The target is a bacterial protein of the TfoX family. Its binding site spans several strands and neighboring helices, a largely hydrophobic surface with charged residues, mostly acidic, around the rim.

The target's sequence is: MEQLGRVVTGTIRSRRMFGGVGVYAGERGFALIDDDIIYLKADDLTVPAFEAEGLPPFRPFGEGTKPMKYYTVPVEWLDDVELLGPWAARALEAADRGKKRRAKGRRRGAF

The starting design is a 70-residue minibinder with two helices: QKSYSKKEIIEIAPALASLIYPVFVKRLEKVLKKSNDPKETERKVKKLKKKLKRRFERLESIFSSLLNSQ

Backbone model:
């Protein structure tokens, strides 16, 4: 079981890496693409905008589990880049704030 | 909704390009796998290429607007 569990863990990581494509602006991961589905990164400041549009959160482990802070947008929004642009900006801002929070967390841990 | 600075638009345009291309690749794969008629396949691929061209032309228009306003 434990030897099999180690192999299964490795397989699970490989399938997650092959199950979607991470999309980056520089070093900022701001989106995921899995097949025809676009997921944009969100955080506490941007989640209300996504929910106001009725956009579904990403739940990679099923309906009863914690959602990741990524939200589905219609692929048809690629046909109107002026519409999609502000949403991409929100995803980039969320990525930037996430980096700042981790840096602050490391410094606060010093005491 | 937030208003966006010129600097933010410069960041957003490459980000949009990074979304457009992989979606086109995935749609192309689906068209090639599902089509058995060569003429119908060619027509569907032409439609995808035209859509890709239009998406990038709109993106280029945003860049040109930024450059001209400066």
């Amino acid at each position: 079981m434990e030897q099999l569990g180690r192999v299964v863990t490795g397989t699970i990581r490989s399938r997650r890496m092959f199950g979607g494509v991470g999309v980056y602006a520089g070093e900022r991961g701001f989106a995921l693409i899995d097949d025809d589905i676009i997921y944009l990164k969100a955080d506490d400041l941007t989640v209300p905008a996504f929910e106001a549009e009725g956009l579904p959160p990403f739940r990679p482990f099923g309906e009863g589990t914690k959602p990741m802070k990524y939200y589905t947008v219609p692929v048809e929004w690629l046909d109107d880049v002026e519409l999609l642009g502000p949403w991409a900006a929100r995803a980039l801002e969320a990525a930037d704030r996430g980096k700042k929070r981790r840096a602050k967390g490391r410094r606060r841990g010093a005491f | 909704q937030k208003s966006y600075s010129k600097k933010e638009i410069i960041e957003i345009a490459p980000a949009l390009a990074s979304l457009i291309y992989p979606v086109f690749v995935k749609r192309l794969e689906k068209v090639l796998k599902k089509s058995n008629d060569p003429k119908e396949t060619e027509r569907k691929v032409k439609k995808l290429k035209k859509k890709l061209k239009r998406r990038f032309e709109r993106l280029e228009s945003i860049f040109s607007s930024l450059l001209n306003s400066q």

All structures and outcomes here come from computation, and none has been measured in a laboratory. Each mutant carries substitutions in the binder and is compared with the parent, the best design up to that point.

What happens with aspartate in place of Arg55, a second-helix residue that rests against the target's Leu78 and forms a salt bridge with its Asp79? Predicted affinity falls, and the parent stays. The mutant has no reliably placed complex, but reversing the charge probably turns attraction to Asp79 into repulsion.

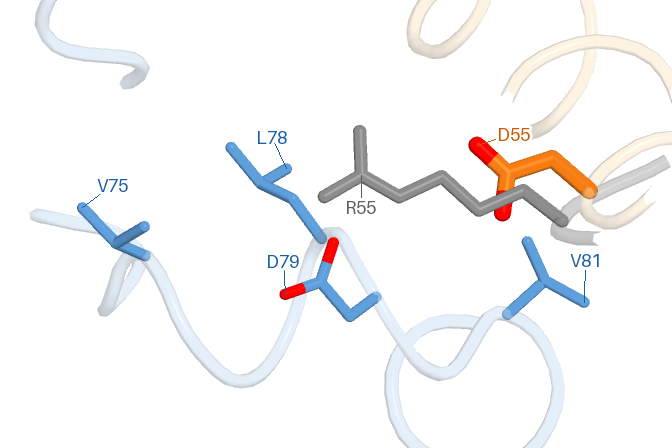
Aspartate (orange) in place of Arg55 (gray), with the target's Val75, Leu78, Asp79 and Val81 in blue. Here and below, any dashes link polar atoms that lie close in one sampled model; the description keeps to bonds found in a majority of the models.

How about tyrosine in place of Ser18, on the first helix, which only grazes the target's Val23 and Tyr24? This is predicted to be severely damaging and is dropped. No dependable binding geometry emerges, perhaps because a large ring cannot fit so close to the target's strand.

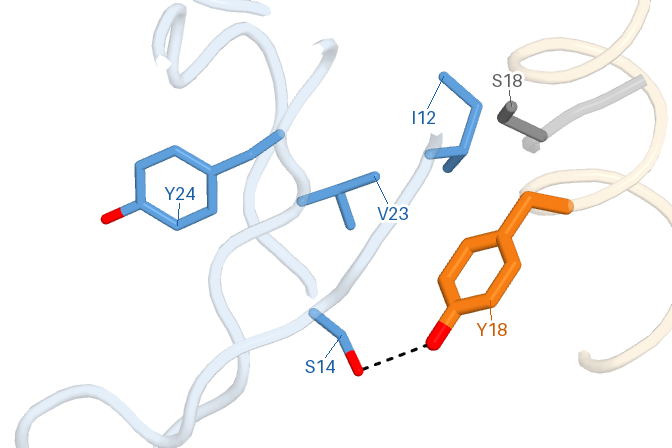
Tyrosine in place of Ser18, near the target's Ile12, Ser14, Val23 and Tyr24.

What follows from valine in place of Leu16, arginine in place of Lys26 and glutamate in place of Arg58? On the target, Leu16 meets Val81, Leu84 and Gly85, Lys26 brushes Asp35 and Asp36, and Arg58 pairs with Glu82. Predicted affinity falls sharply, so the parent remains. The mutant's placement is uncertain. Glutamate may repel Glu82, but the substitutions cannot be judged separately here.

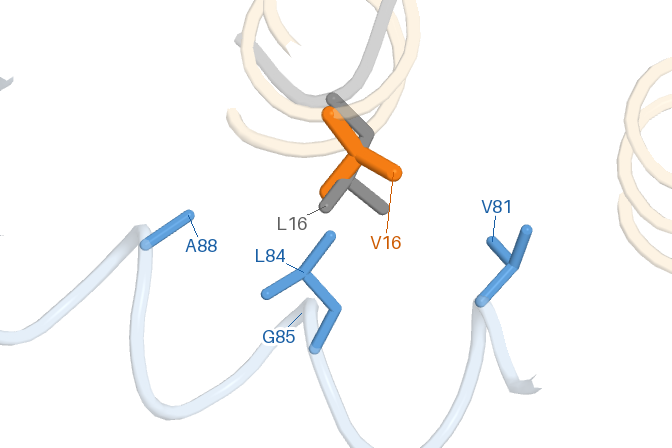
Valine in place of Leu16, with the target's Val81, Leu84, Gly85 and Ala88.

And tyrosine in place of Leu19, with arginine in place of both Lys26 and Lys51? Leu19 lies against the target's Val23 and Phe30, Lys26 skims the acidic loop, and Lys51 has no lasting partner. The combination is predicted to be very damaging and is set aside. No convincing complex results, possibly because tyrosine crowds a hydrophobic pocket, though the arginines could contribute.

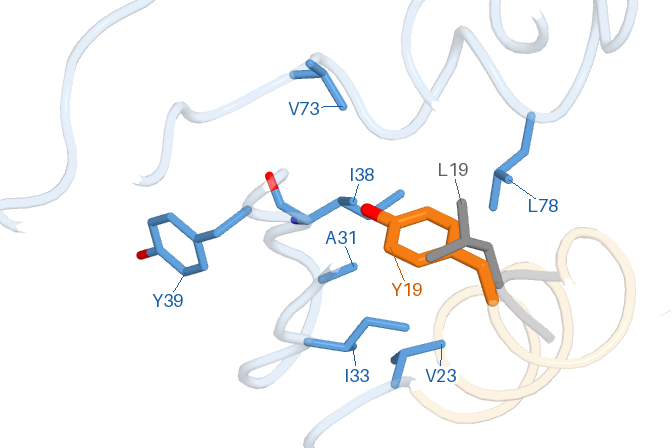
Tyrosine in place of Leu19, overlaid on the parent's pose near the target's Val23, Ile33, Ile38 and Leu78.

What does lysine do in place of Ile20, a first-helix residue in faint contact with the target's Leu78? Predicted affinity falls steeply, and isoleucine stays. The binder finds no well-defined position. So light a contact hardly explains this, but the new charge may be partly buried or disturb the binder's own packing.

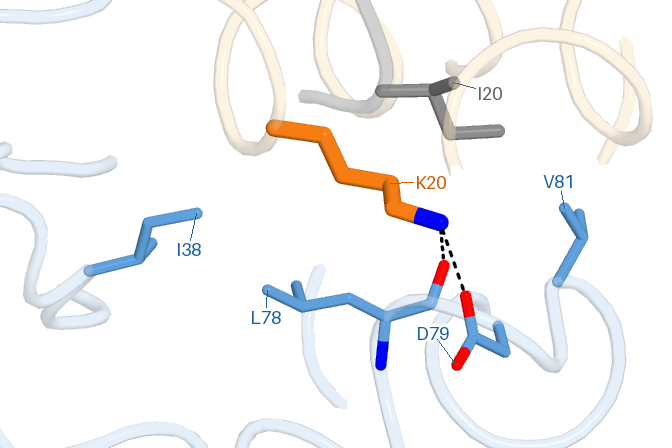
Lysine in place of Ile20, with the target's Ile38, Leu78, Asp79 and Val81.

What comes of isoleucine in place of Gln1, at the binder's tip, just within reach of the target's Pro86? It is predicted to be tolerated, with no gain to carry forward. Isoleucine does settle against Pro86, but contact at a presumably mobile chain end seems to be worth little.

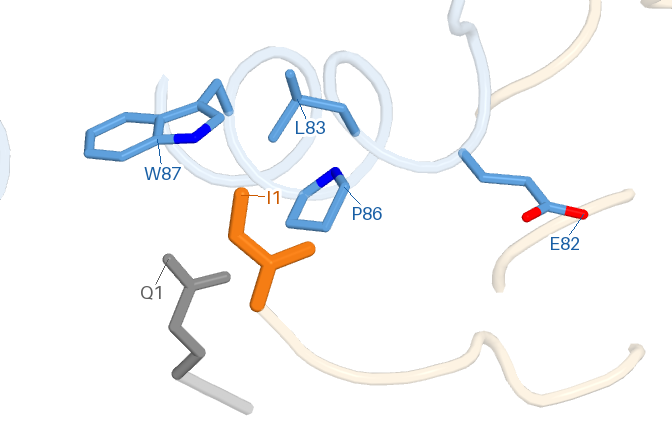
Isoleucine in place of Gln1, with the parent overlaid on the new pose near the target's Pro86 and Trp87.

At the other end, what about glutamine in place of Ser69, which makes no regular contact with the target? Predicted affinity is essentially unchanged, and the parent is retained. Glutamine finds no partner either, as expected for a polar exchange away from the site.

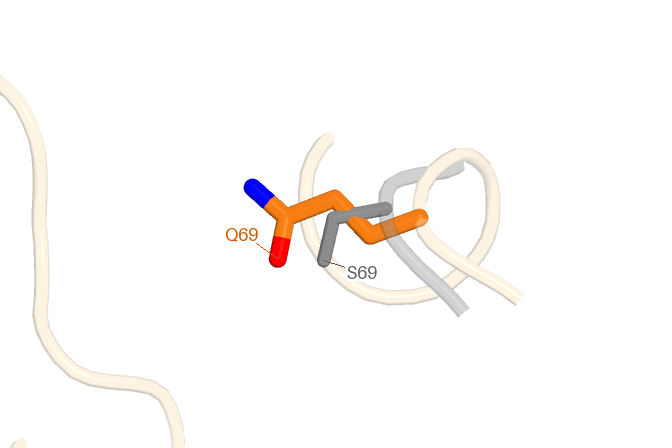
Glutamine in place of Ser69, with the parent overlaid on the new pose and no target residue nearby.

How does a mutant fare with histidine in place of Tyr4, leucine in place of Lys51 and tyrosine in place of Arg58? Tyr4, in the opening loop, grazes the target's Pro86, Lys51 is unengaged, and Arg58 bridges to the target's Glu82. Predicted affinity falls a long way, and none is kept. Losing the salt bridge may matter, but without a trustworthy complex or separate tests the cause stays open.

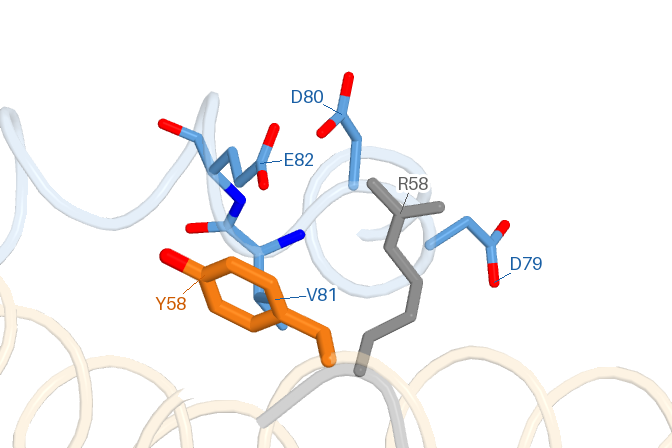
Tyrosine in place of Arg58, overlaid on the parent's pose beside the target's Asp79, Asp80, Val81 and Glu82.

What should we expect from glutamate in place of Pro14, a first-helix residue with no consistent target contact? Predicted affinity rises, and this mutant becomes the parent. Glu14 leans on the target's Ala25 and hydrogen-bonds to the backbone of its Gly26. Those contacts may explain the gain, and removing proline may also steady the helix.

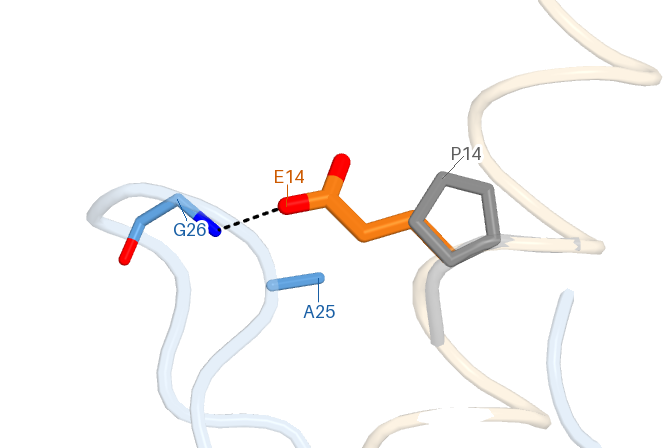
Glutamate in place of Pro14, beside the target's Ala25 and Gly26.

What about methionine in place of Leu52, on the second helix and likewise without a target partner? It is predicted to be advantageous and joins Glu14 in the parent. Met52 still makes no steady contact, but the binder's Lys51 gains a salt bridge to the target's Asp79. The effect therefore looks indirect, perhaps a small adjustment in helix packing.

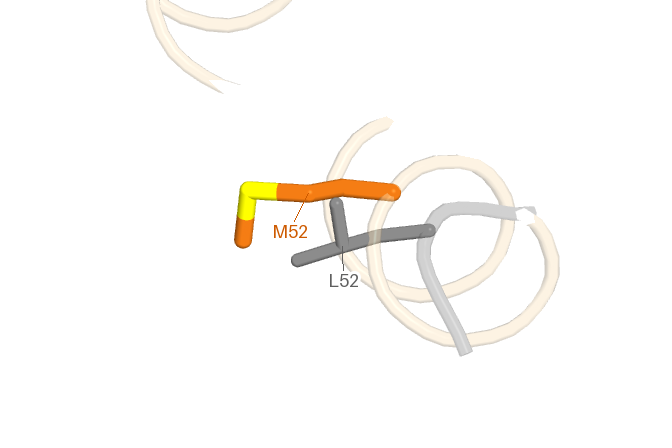
Methionine in place of Leu52, with no target residue close enough to show.

How does asparagine behave in place of Leu16, which now nestles among the target's Val81, Leu84, Gly85 and Ala88? Predicted affinity falls drastically, so leucine stays. The mutant cannot be placed with confidence. Asparagine is close to leucine in size, so the likely problem is a polar amide shedding water to enter a nonpolar patch.

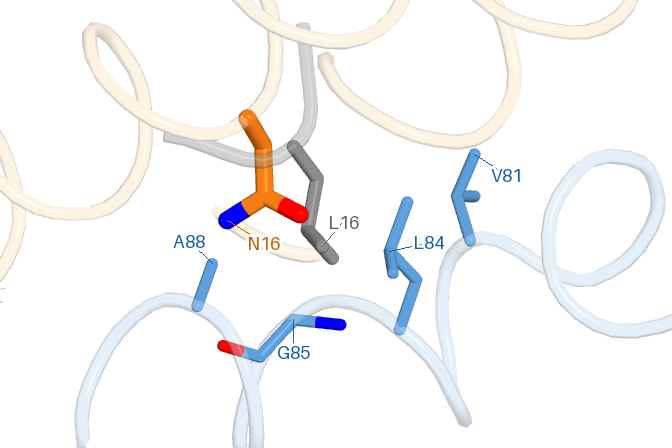
Asparagine in place of Leu16, among the target's Val81, Leu84, Gly85 and Ala88.

What if tyrosine stands in place of Arg55, which still touches the target's Leu78 and pairs with its Asp79? The substitution is predicted to be highly damaging and is discarded. No clear binding arrangement appears. Since this neutral ring and the earlier aspartate both lose ground, arginine's positive charge and flexible reach probably matter.

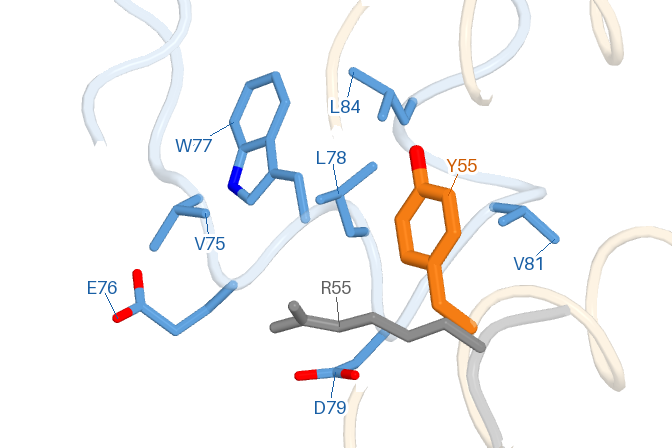
Tyrosine in place of Arg55, overlaid on the parent's pose near the target's Leu78, Asp79 and Val81.

Where do we get with arginine in place of Ile12, aspartate in place of Glu29 and tyrosine in place of Arg58? The binder's Ile12 covers the target's Gly85 and Ala89, Glu29 has no stable contact, and Arg58 now only brushes the target's Asp79. Predicted affinity falls heavily, and the parent stands. The docking is unresolved. Arginine plausibly suits that flat, nonpolar patch poorly, although its effect is not isolated.

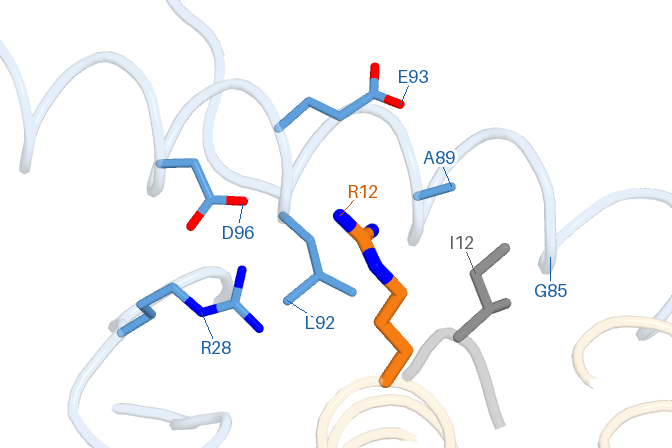
Arginine in place of the binder's Ile12, near the target's Arg28, Gly85, Ala89 and Leu92.

What results from tyrosine in place of Leu16, methionine in place of Tyr21 and serine in place of Leu59? Leu16 occupies its hydrophobic patch, Tyr21 lacks a steady partner, and Leu59 presses on the target's Val81. Together they are predicted to be strongly damaging and are left behind.

Tyr16 reaches the target's Leu78, hydrogen-bonding to its backbone, but leaves Gly85 and Ala88. Ser59 scarcely meets Val81, and Met21 remains unengaged. Contacts shift elsewhere too: Glu14 gains a salt bridge to the target's Arg28, while Leu19 loses the target's Val23. The new interactions apparently fail to repay the disturbed packing.

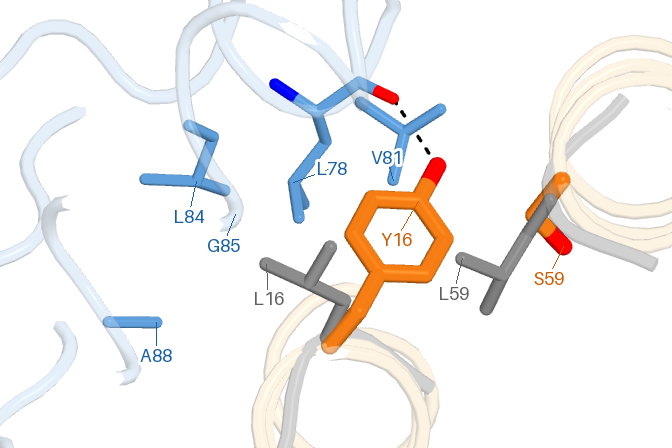
Tyrosine in place of Leu16 and serine in place of Leu59, near the target's Leu78, Val81 and Leu84.

What of phenylalanine in place of both Leu19 and Arg55, with glutamate in place of Val23? Leu19 contacts the target's Val23, Phe30, Ile33 and Leu78, and the binder's Val23 sits among the target's Ile33, Ile38, Val75 and Leu78. Arg55 holds its usual salt bridge. Predicted affinity falls greatly, and all are rejected. No credible complex forms. A buried carboxylate and a lost ion pair are both reasonable suspects.

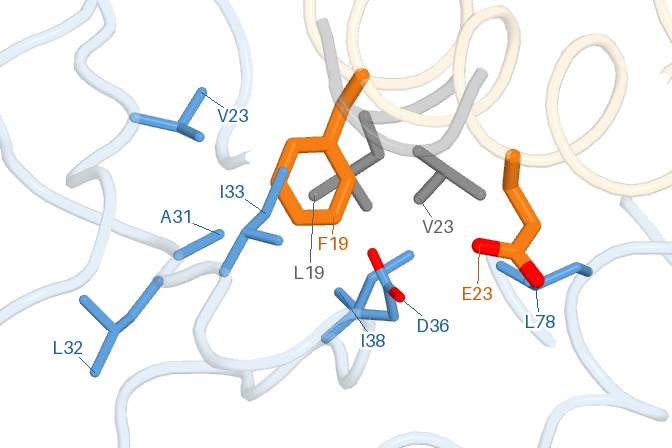
Phenylalanine in place of Leu19 and glutamate in place of the binder's Val23, near the target's Ile33, Ile38 and Leu78.

How does lysine do in place of Arg54, a second-helix residue with no persistent target contact? Predicted affinity holds about level, so the parent is kept. Lysine also stays unpaired, and it preserves the charge, which probably explains the indifference.

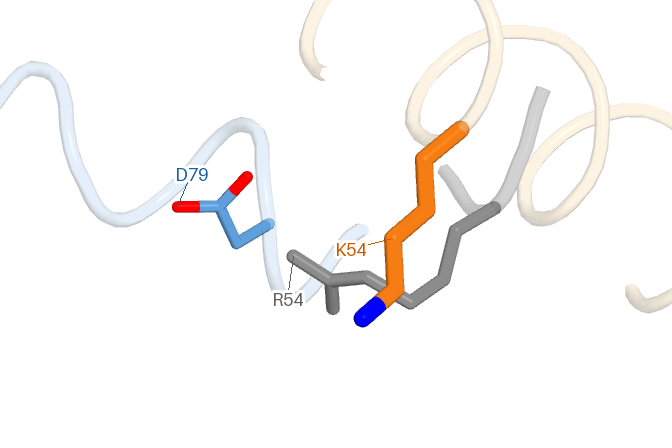
Lysine in place of Arg54, near the target's Asp79.

What happens with alanine in place of Glu11, threonine in place of Pro22 and lysine in place of Glu60? Glu11 forms a salt bridge with the target's Arg28, Pro22 rests on the target's Ile33, and Glu60 has no regular partner. Predicted affinity rises, and all three enter the parent.

Thr22 touches the target's Val23 as well as Ile33, Ala11 makes only glancing contacts, and Lys60 makes no steady ones. The binder's Tyr21 and Lys26 now reach the target's Ile12 and Val21, respectively, although Lys30 and Lys51 lose salt bridges to the target's Asp36 and Asp79. Removing proline may let the helix sit better against the strands, but no single substitution can claim the gain.

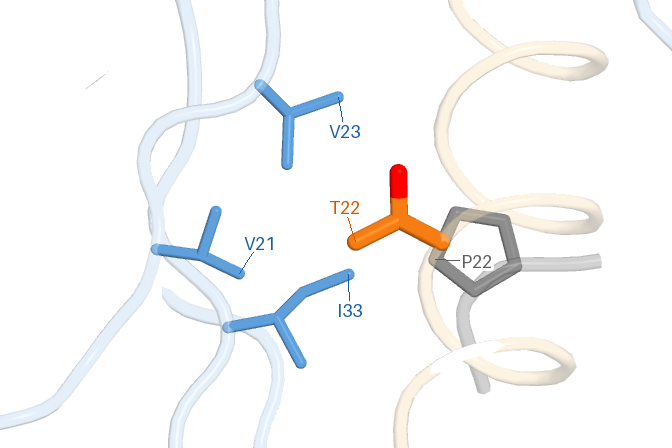
Threonine in place of Pro22, with the target's Val21, Val23 and Ile33.

And valine alone in place of Leu16, still set against the target's Val81, Leu84, Gly85 and Ala88? It is predicted to be tolerated, without displacing the parent. Valine keeps Val81 and Leu84 but gives up the others, and the binder's Ala17 loses the target's Val8. A smaller aliphatic group evidently suffices. This suggests that the earlier mutant containing Val16 suffered from its other substitutions, although the parent has since changed.

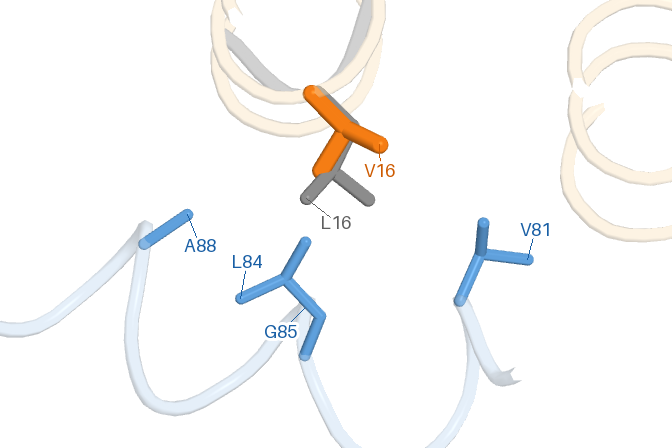
Valine in place of Leu16, beside the target's Val81, Leu84, Gly85 and Ala88.

The best design overall carries Ala11, Glu14, Thr22, Met52 and Lys60, with a confidently modelled interface and predicted affinity far above the start: QKSYSKKEIIAIAEALASLIYTVFVKRLEKVLKKSNDPKETERKVKKLKKKMKRRFERLKSIFSSLLNSQ

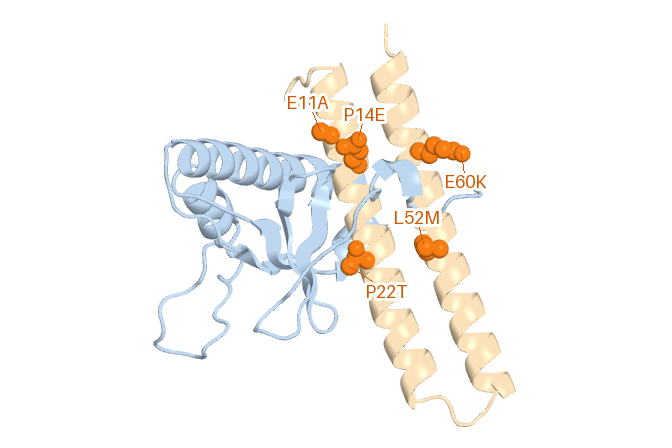
The final complex, with the target pale blue, the binder pale orange and side chains that differ from the start as orange spheres.

What, then, does this target want from a binder? The predictions favor a first helix with an aliphatic face. Ile12 and Leu16 lie on the target's helix around Gly85, while Leu19 and the binder's Val23 cover the hydrophobic strands and the target's Leu78. Position 16 accepts valine but not asparagine, whereas the evidence at 12, 19 and 23 comes from contacts and combined substitutions. Around this face, the predictions favor positive side chains, most clearly Arg55 against the target's Asp79. Arg27, Lys30 and Arg58 likewise pair with the target's Asp36, Asp35 and Glu82.

They also favor glutamate over proline at binder position 14, methionine at 52, and Ala11, Thr22 and Lys60 as a set. They argue against polar or charged groups in the hydrophobic face, lysine at 20, a bulky ring at 18, and giving up Arg55. Aromatic rings at 16 and 19 are suspect too, though they were tried only alongside other substitutions.